Researcher: The target is an amino acid-binding protein from Desulfovibrionaceae, with this sequence: MLSELTRIVHNIVLDNPVPAKALAKEIGKPYSTLLREINPYDTGAKLGVETLLQIMKCTGNIRPLEYMAEQMGCRLERDAKPMRASRMRENVFAEMRD

The starting antibody Fv is: VH: EVQLQESGPSLVKPSQTLSLTCSVTGDSVTSNAWSWIRKFPGNKLEYMGYILYNGRTYYHPSLKSRISITRDTSKNQYYLQLNSVTTEDTATYYCASASGNVWGAGTTVTVSS VL: DIVLTQSPATLSVTPGDSVSLSCRASQSIEDSLHWYQQKSHESPRLLIKYMNTLLSGIPSRFSGSGSGTDFTLSINSVETEDFGMYFCQQRFDEPQTFGGGTKLEIK

Structure prediction before any mutation:
């Protein structure tokens, strides 16, 4: 894992408006475990691909994906017809729609 | 450098709808998450809600029946609509980045006859 | 809702004094506590995020400490530009809430 990707994700989690408790619930991890996994200085915890995907879905921030595309010499394009949230959503989105 | 500027009426009559605009410069309105926060007389702050990168919204439960937060990417703006206002909605309204790093200057709205 | 109780409501000090402002949460919010300064006729300014992370451009005389339910903003050697309102905010659970504020004023 490159520390720059982990730093990007760390900043997203700290700066996103979804409260810490709701974020941890959607990801399916205790908040303290999530914080260890996104800590670029924690050599014992690793950020998994599934967790990264859930962070992007929960926050709506795709900067980690953009960084990965840049590292591969690619650009991102959004679909012309956006993917419906209901097909991608889990319980957290239903709770947050209120 | 990201800058936010609120605009809208300073006086609104009870039962009407308060509509405010936040103009975003230095960033795309879809590249961040954005919030509305208000400060009542007496220095009480209330986090009204936010709109995420993907357009999903959250609203404070006490406001959920009458609040709407939306955005317009072509104008690079996001909006607050608060229906059926009362004098208790008199406050200074701020737009802010959701992280709290950047705030608008605030706009004072008085609700009175 | 998570209630944040700030104390004291008002602190009257002379420039050069060191002060501590308290924010107490009605339940544990871990380290999801943030501090803002708001001077007269200005918008709020984020000073500290996540209990003790000082934002860029904020003087090192500001610091934060605490955890769980009991949090402190400390100002070492208050300067004249530091007078104003200080608010804490929790971002642990919805709705996000603010404390009632502490007014730091010149004695």
């Amino acid at each position: 894992m490159l520390s720059e990707l982990t730093r990007i994700v760390h900043n997203i989690v700290l700066d996103n408006p979804v409260p810490a408790k709701a974020l941890a619930k959607e990801i399916g991890k205790p908040y303290s475990t999530l914080l260890r996994e996104i800590n670029p200085y924690d050599t014992g915890a690793k950020l998994g691909v599934e967790t990264l995907l859930q962070i992007m879905k929960c926050t709506g921030n795709i900067r980690p994906l953009e960084y990965m595309a840049e590292q591969m010499g690619c650009r991102l394009e959004r679909d012309a017809k956006p993917m419906r949230a209901s097909r991608m959503r889990e319980n957290v989105f239903a709770e947050m729609r209120d | 450098e990201v800058q936010l500027q609120e605009s809208g009426p300073s006086l609104v009559k009870p039962s009407q709808t308060l509509s405010l605009t936040c103009s975003v410069t230095g960033d795309s309105v879809t590249s961040n998450a954005w919030s509305w926060i208000r400060k009542f007389p007496g220095n009480k702050l209330e986090y009204m809600g936010y709109i995420l990168y993907n357009g999903r919204t959250y609203y404070h439960p006490s406001l959920k029946s009458r609040i709407s937060i939306t955005r317009d990417t072509s104008k690079n703006q996001y909006y607050l609509q608060l229906n059926s206002v009362t004098t208790e909605d008199t406050a200074t309204y701020y737009c802010a980045s959701a992280s709290g790093n950047v705030w608008g200057a605030g706009t004072t709205v008085t609700v009175s006859s | 809702d998570i209630v944040l109780t700030q104390s004291p409501a008002t602190l009257s000090v002379t420039p050069g004094d060191s002060v501590s402002l308290s924010c107490r949460a009605s339940q544990s919010i871990e380290d999801s506590l943030h501090w803002y300064q708001q001077k007269s006729h200005e918008s709020p300014r984020l000073l500290i995020k996540y209990m003790n992370t000082l934002l860029s451009g904020i003087p090192s005389r500001f610091s934060g400490s605490g955890s769980g339910t009991d949090f402190t903003l400390s100002i070492n050697s208050v300067e004249t530009e530091d007078f104003g309102m200080y608010f804490c905010q929790q971002r642990f659970d919805e709705p996000q809430t603010f404390g009632g504020g502490t007014k730091l004023e010149i004695k």

Modeller: Every structure and change in binding discussed here is a computed prediction, not a measurement.

Researcher: Numbering each chain sequentially, what does heavy-chain Y50→L/L52→F do?

Modeller: It is predicted to diminish binding greatly. Both original CDR-H2 side chains rest against target P17 and V18, and the new design has no reliable bound pose. The replacements are hydrophobic too, so this patch may need a particular shape.

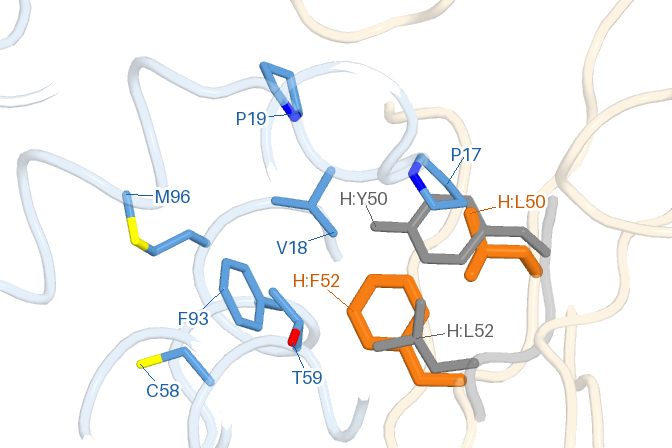
Heavy-chain Y50→L/L52→F near target P17, V18 and T59, with old side chains gray, new ones orange and target residues blue. In every panel, a dashed line is a polar contact in that particular model; the text goes by what most predictions agree on, which may be fewer bonds.

Researcher: And light-chain Y50→E/R91→Y?

Modeller: Computed binding goes down sharply. Light-chain Y50 lies against target L14 and hydrogen-bonds to its backbone, while light-chain R91 bonds to the backbone of target D15, N16 and A20. The new contacts are uncertain, but glutamate gives up an aromatic surface and might repel target D15.

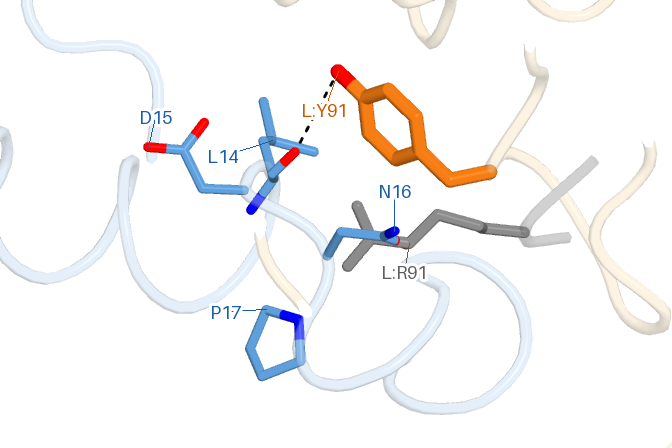
Light-chain R91→Y beside target L14, D15, N16 and P17.

Researcher: What about heavy-chain R56→N/light-chain F92→M?

Modeller: That is a poorer predicted binder. Originally heavy-chain R56 touches target M96, and light-chain F92 leans on target K21 while pairing backbones with A20 and K21. No dependable pose emerges, so the cause is unclear.

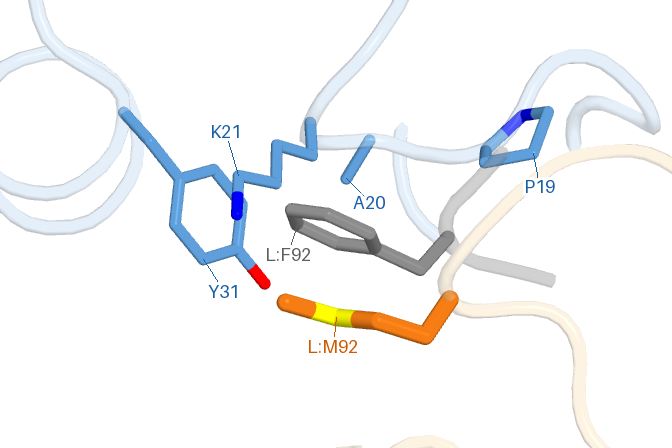
Light-chain F92→M with target P19, A20, K21 and Y31.

Researcher: How does heavy-chain A33→Y/light-chain R91→M fare?

Modeller: It is predicted to bind far worse. The small heavy-chain A33 in CDR-H1 sits against target P17, where tyrosine may not fit, and methionine lacks arginine's hydrogen-bonding side chain. Both explanations are guesses, since the complex cannot be modelled reliably.

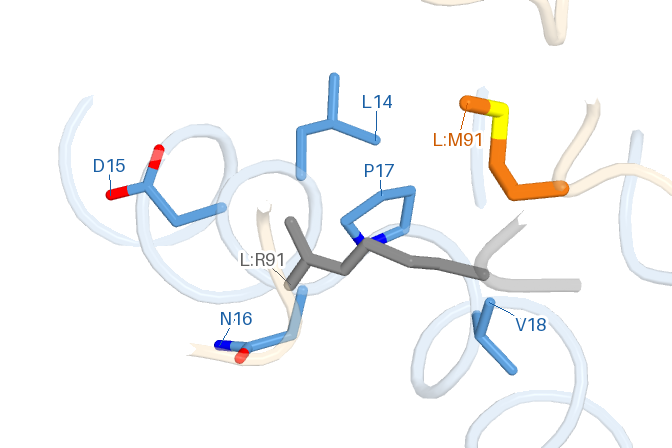
Light-chain R91→M alongside target L14 through V18.

Researcher: What happens with heavy-chain S99→D/light-chain R91→G?

Modeller: Computed binding falls steeply, leaving no trustworthy pose. Heavy-chain S99 in CDR-H3 touches target D15, so aspartate would probably bring like charges together. Glycine may also loosen CDR-L3.

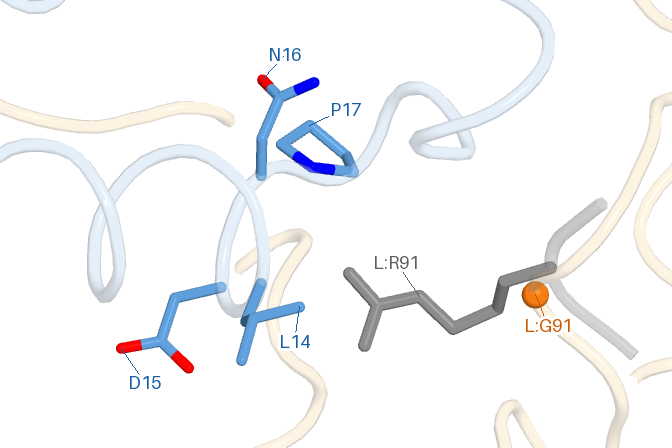
Light-chain R91→G near target L14 through P17.

Researcher: And heavy-chain Y58→F/light-chain Q96→M?

Modeller: Predicted binding is essentially unchanged, so the start remains the working design. Heavy-chain position 58 makes no consistent contact either way. Light-chain position 96 trades a hydrogen bond to the target P17 backbone for packing against P19, and light-chain R91 loses its bond to target D15. The added packing may offset those losses.

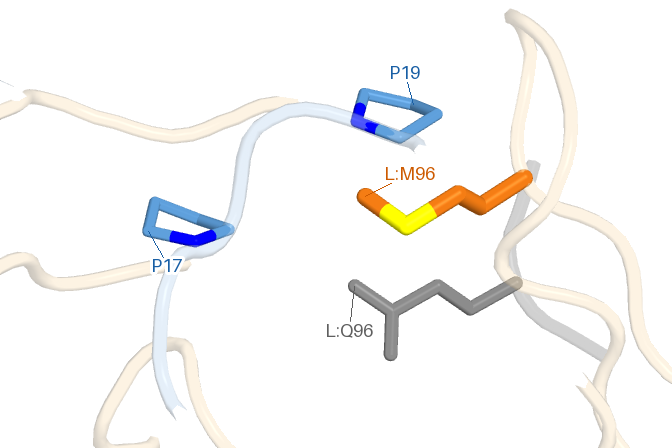
Light-chain Q96→M with target P17 and P19.

Researcher: What does heavy-chain Y53→Q/light-chain S32→N give?

Modeller: It is predicted to boost binding and becomes the working design. Heavy-chain Q53 still rests on target G60 and N61, though without tyrosine's hydrogen bond to N61. Light-chain position 32 only grazes target A20 and Y31, before and after. The benefit may be indirect, because heavy-chain R56 gains a hydrogen bond to the target C58 backbone.

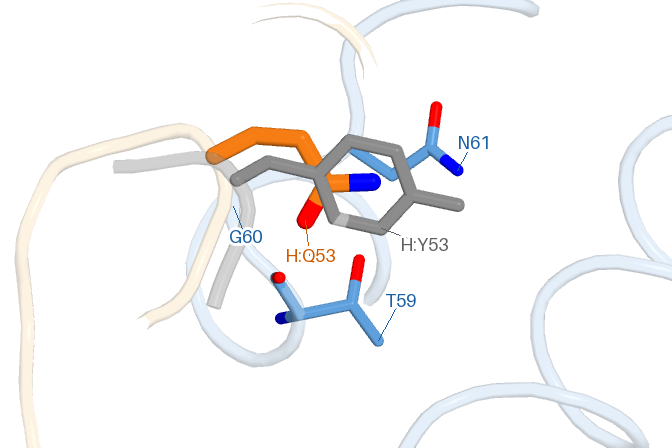
Heavy-chain Y53→Q beside target T59, G60 and N61.

Researcher: From there, what about heavy-chain L52→P/R56→Y?

Modeller: That is a much poorer predicted binder, with no reliable placement. In the working design, heavy-chain L52 covers target P17, V18 and T59, and heavy-chain R56 forms a salt bridge with target E26 besides bonding to C58. Tyrosine cannot supply that charge, and proline may distort CDR-H2.

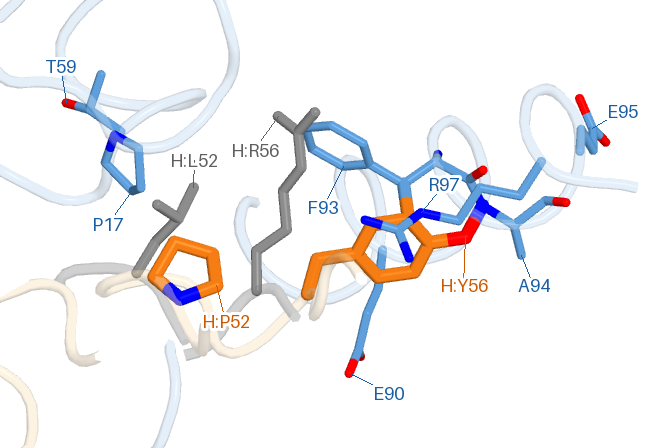
Heavy-chain L52→P/R56→Y with target residues including P17, T59, E90 and F93.

Researcher: And heavy-chain R56→F/light-chain F92→M?

Modeller: Computed binding goes down. The pose moves, with heavy-chain F56 lying against target R89 and E90 in place of arginine's links to E26 and C58. Light-chain M92 still touches target K21, but the backbone pairing of light-chain positions 91 and 92 disappears, as does light-chain D93's packing against K21. Losing either set of polar anchors could explain the decline.

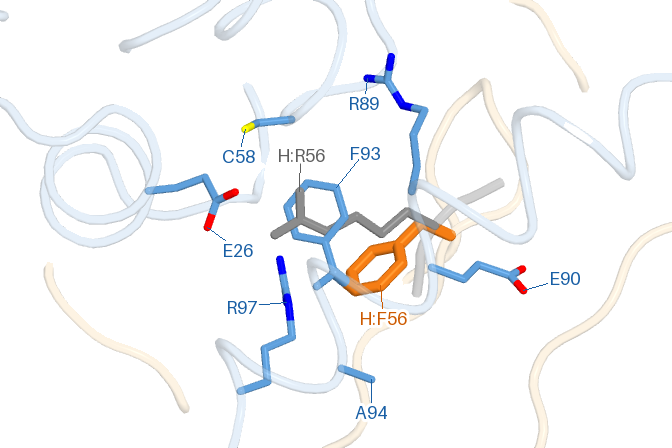
Heavy-chain R56→F among target residues including E26, C58, R89 and E90.

Researcher: How does heavy-chain Q53→R/S99→Y compare?

Modeller: It is predicted to bind worse. Heavy-chain R53 keeps the contacts with target G60 and N61. Where serine only brushes target D15, heavy-chain Y99 presses against D15, N16 and P17. The antibody repositions, bringing light-chain F92 onto target Y31 but breaking light-chain R91's backbone bond to target A20. Extra bulk may add contact at the expense of alignment.

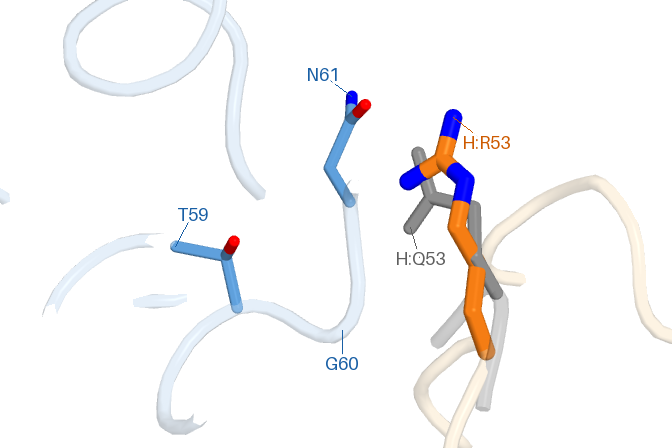
Heavy-chain Q53→R near target T59, G60 and N61.

Researcher: What about heavy-chain S31→R/S99→N?

Modeller: Computed binding goes up, and both replacements carry forward. Heavy-chain S31 in CDR-H1 has no lasting contact, whereas the longer, positive arginine forms a salt bridge with target E66. Heavy-chain N99 settles against target D15, offering more reach than serine without aspartate's charge or tyrosine's bulk. Either replacement, or both, could be responsible.

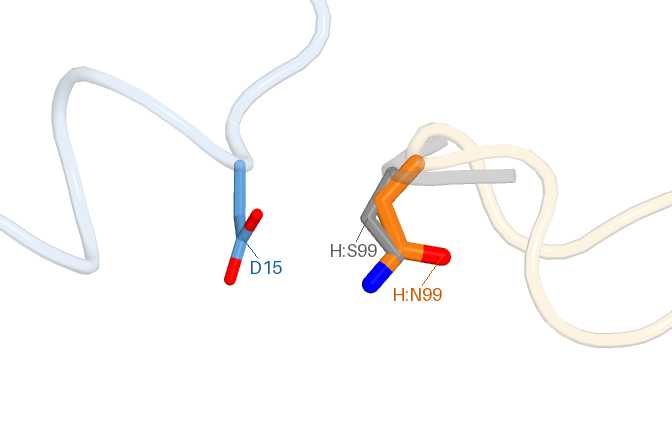
Heavy-chain S99→N beside target D15.

Researcher: What is the effect of heavy-chain N54→E/light-chain Y50→M?

Modeller: The pair is predicted to diminish binding. Heavy-chain N54 hydrogen-bonds to the target K57 backbone and rests on G60, while glutamate merely skims K57, G60 and R78. Light-chain M50 keeps the packing against target L14 but loses the hydrogen bond. Heavy-chain R56 also loses its bridge to target E26. New backbone bonds, from heavy-chain R56 to target K57 and light-chain F92 to target A20, apparently do not compensate.

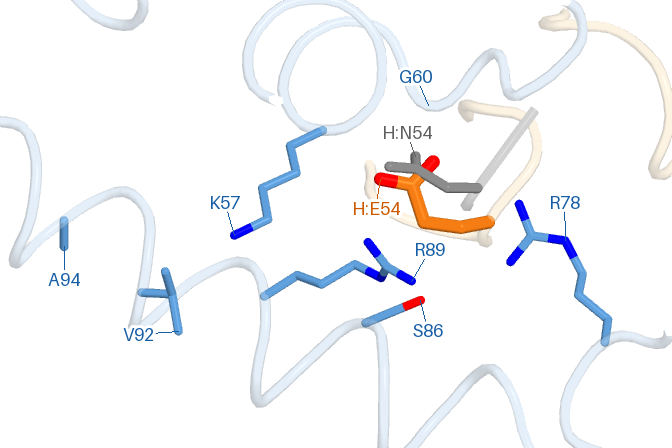
Heavy-chain N54→E with target residues including K57, G60 and R78.

Researcher: And heavy-chain G100→L/light-chain E30→D?

Modeller: Computed binding stays about level, and neither replacement is kept. Heavy-chain position 100 has no stable contact in either form. In CDR-L1, the shorter acid hydrogen-bonds to target Y31 instead of packing against it, and light-chain R91 gains a bond to the target N16 backbone. Such bonds may add little when they replace bonds to water.

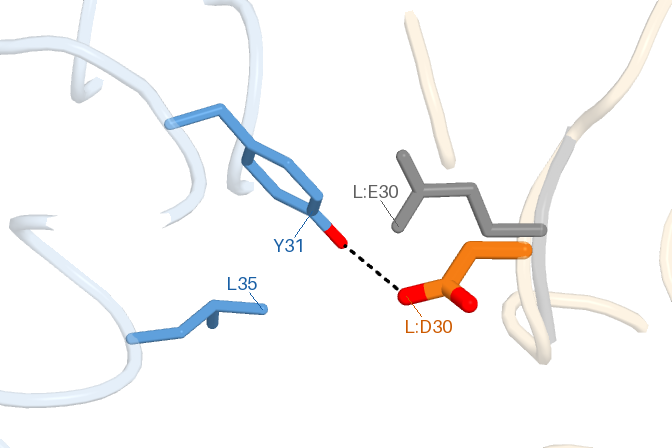
Light-chain E30→D near target Y31 and L35.

Researcher: How does heavy-chain A98→G/light-chain R91→T fare?

Modeller: It is a better predicted binder and becomes the working design. Heavy-chain A98 sits against target P17, whereas glycine only brushes D15, N16 and P17. Light-chain R91 by this stage hardly reaches target P19 and A20, but with threonine there, light-chain positions 91 and 92 both regain backbone bonds to A20. The compact, branched side chain may shape the loop in a way tyrosine, methionine and glycine do not, or the smaller heavy-chain residue may let the target settle. No design separates these effects.

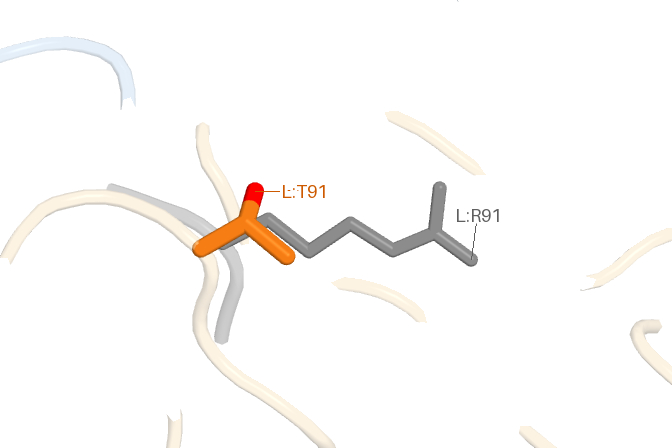
Light-chain R91→T, with no target residue near enough to draw.

Researcher: What does heavy-chain R31→N/L52→H do?

Modeller: It is predicted to bind much worse, and its pose is unresolved. Asparagine cannot reproduce heavy-chain R31's salt bridge to target E66. Histidine puts a polar ring where heavy-chain L52 meets target P17, V18 and T59, probably a poor fit.

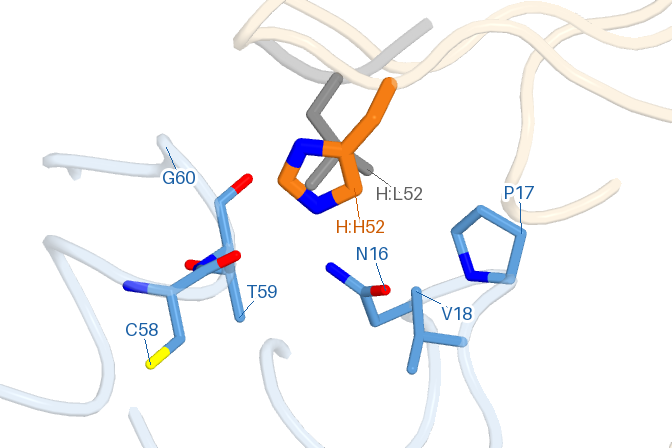
Heavy-chain L52→H among target residues including P17, V18 and T59.

Researcher: Which design is best overall?

Modeller: The one carrying heavy-chain S31→R/Y53→Q/A98→G/S99→N and light-chain S32→N/R91→T. It is predicted to bind far better than the start, with a confidently modelled interface. Its sequence is: VH: EVQLQESGPSLVKPSQTLSLTCSVTGDSVTRNAWSWIRKFPGNKLEYMGYILQNGRTYYHPSLKSRISITRDTSKNQYYLQLNSVTTEDTATYYCASGNGNVWGAGTTVTVSS VL: DIVLTQSPATLSVTPGDSVSLSCRASQSIEDNLHWYQQKSHESPRLLIKYMNTLLSGIPSRFSGSGSGTDFTLSINSVETEDFGMYFCQQTFDEPQTFGGGTKLEIK

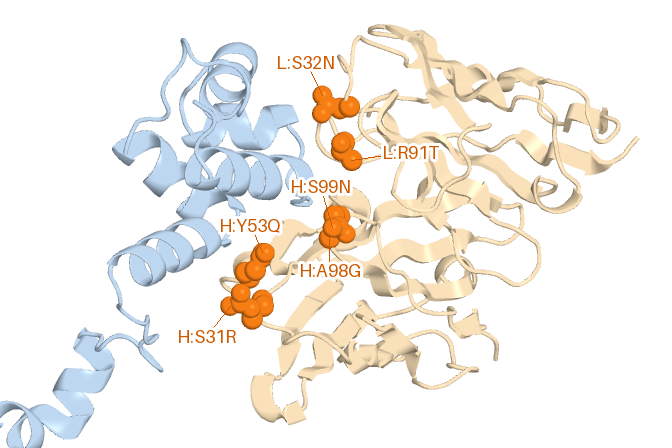
The whole final complex, with the target pale blue, the antibody pale orange and side chains that differ from the start as orange spheres.

Researcher: What does this target want from a binder?

Modeller: The predictions favor a close fit along target L14 to K21. Around target P17, that means a small heavy-chain A33, aromatic Y50 and aliphatic L52. The exposed target backbone takes hydrogen bonds from light-chain Y50 at L14, light-chain Q96 at P17, and the backbone of light-chain T91 and F92 at A20 and K21. Methionine appears tolerable at light-chain position 96.

Around this core, they favor complementary charges: heavy-chain R31 and R56 opposite target E66 and E26, and light-chain K49 and D93 opposite target D15 and K21. Neutral amides suit heavy-chain positions 53 and 54 near target G60, and heavy-chain position 99 beside target D15.

They disfavor rings or proline at heavy-chain position 52, losing heavy-chain R56, acidic or bulky replacements facing target D15, and changes that break the CDR-L3 backbone pairing. Because the replacements all come in pairs, each single-position preference remains an inference.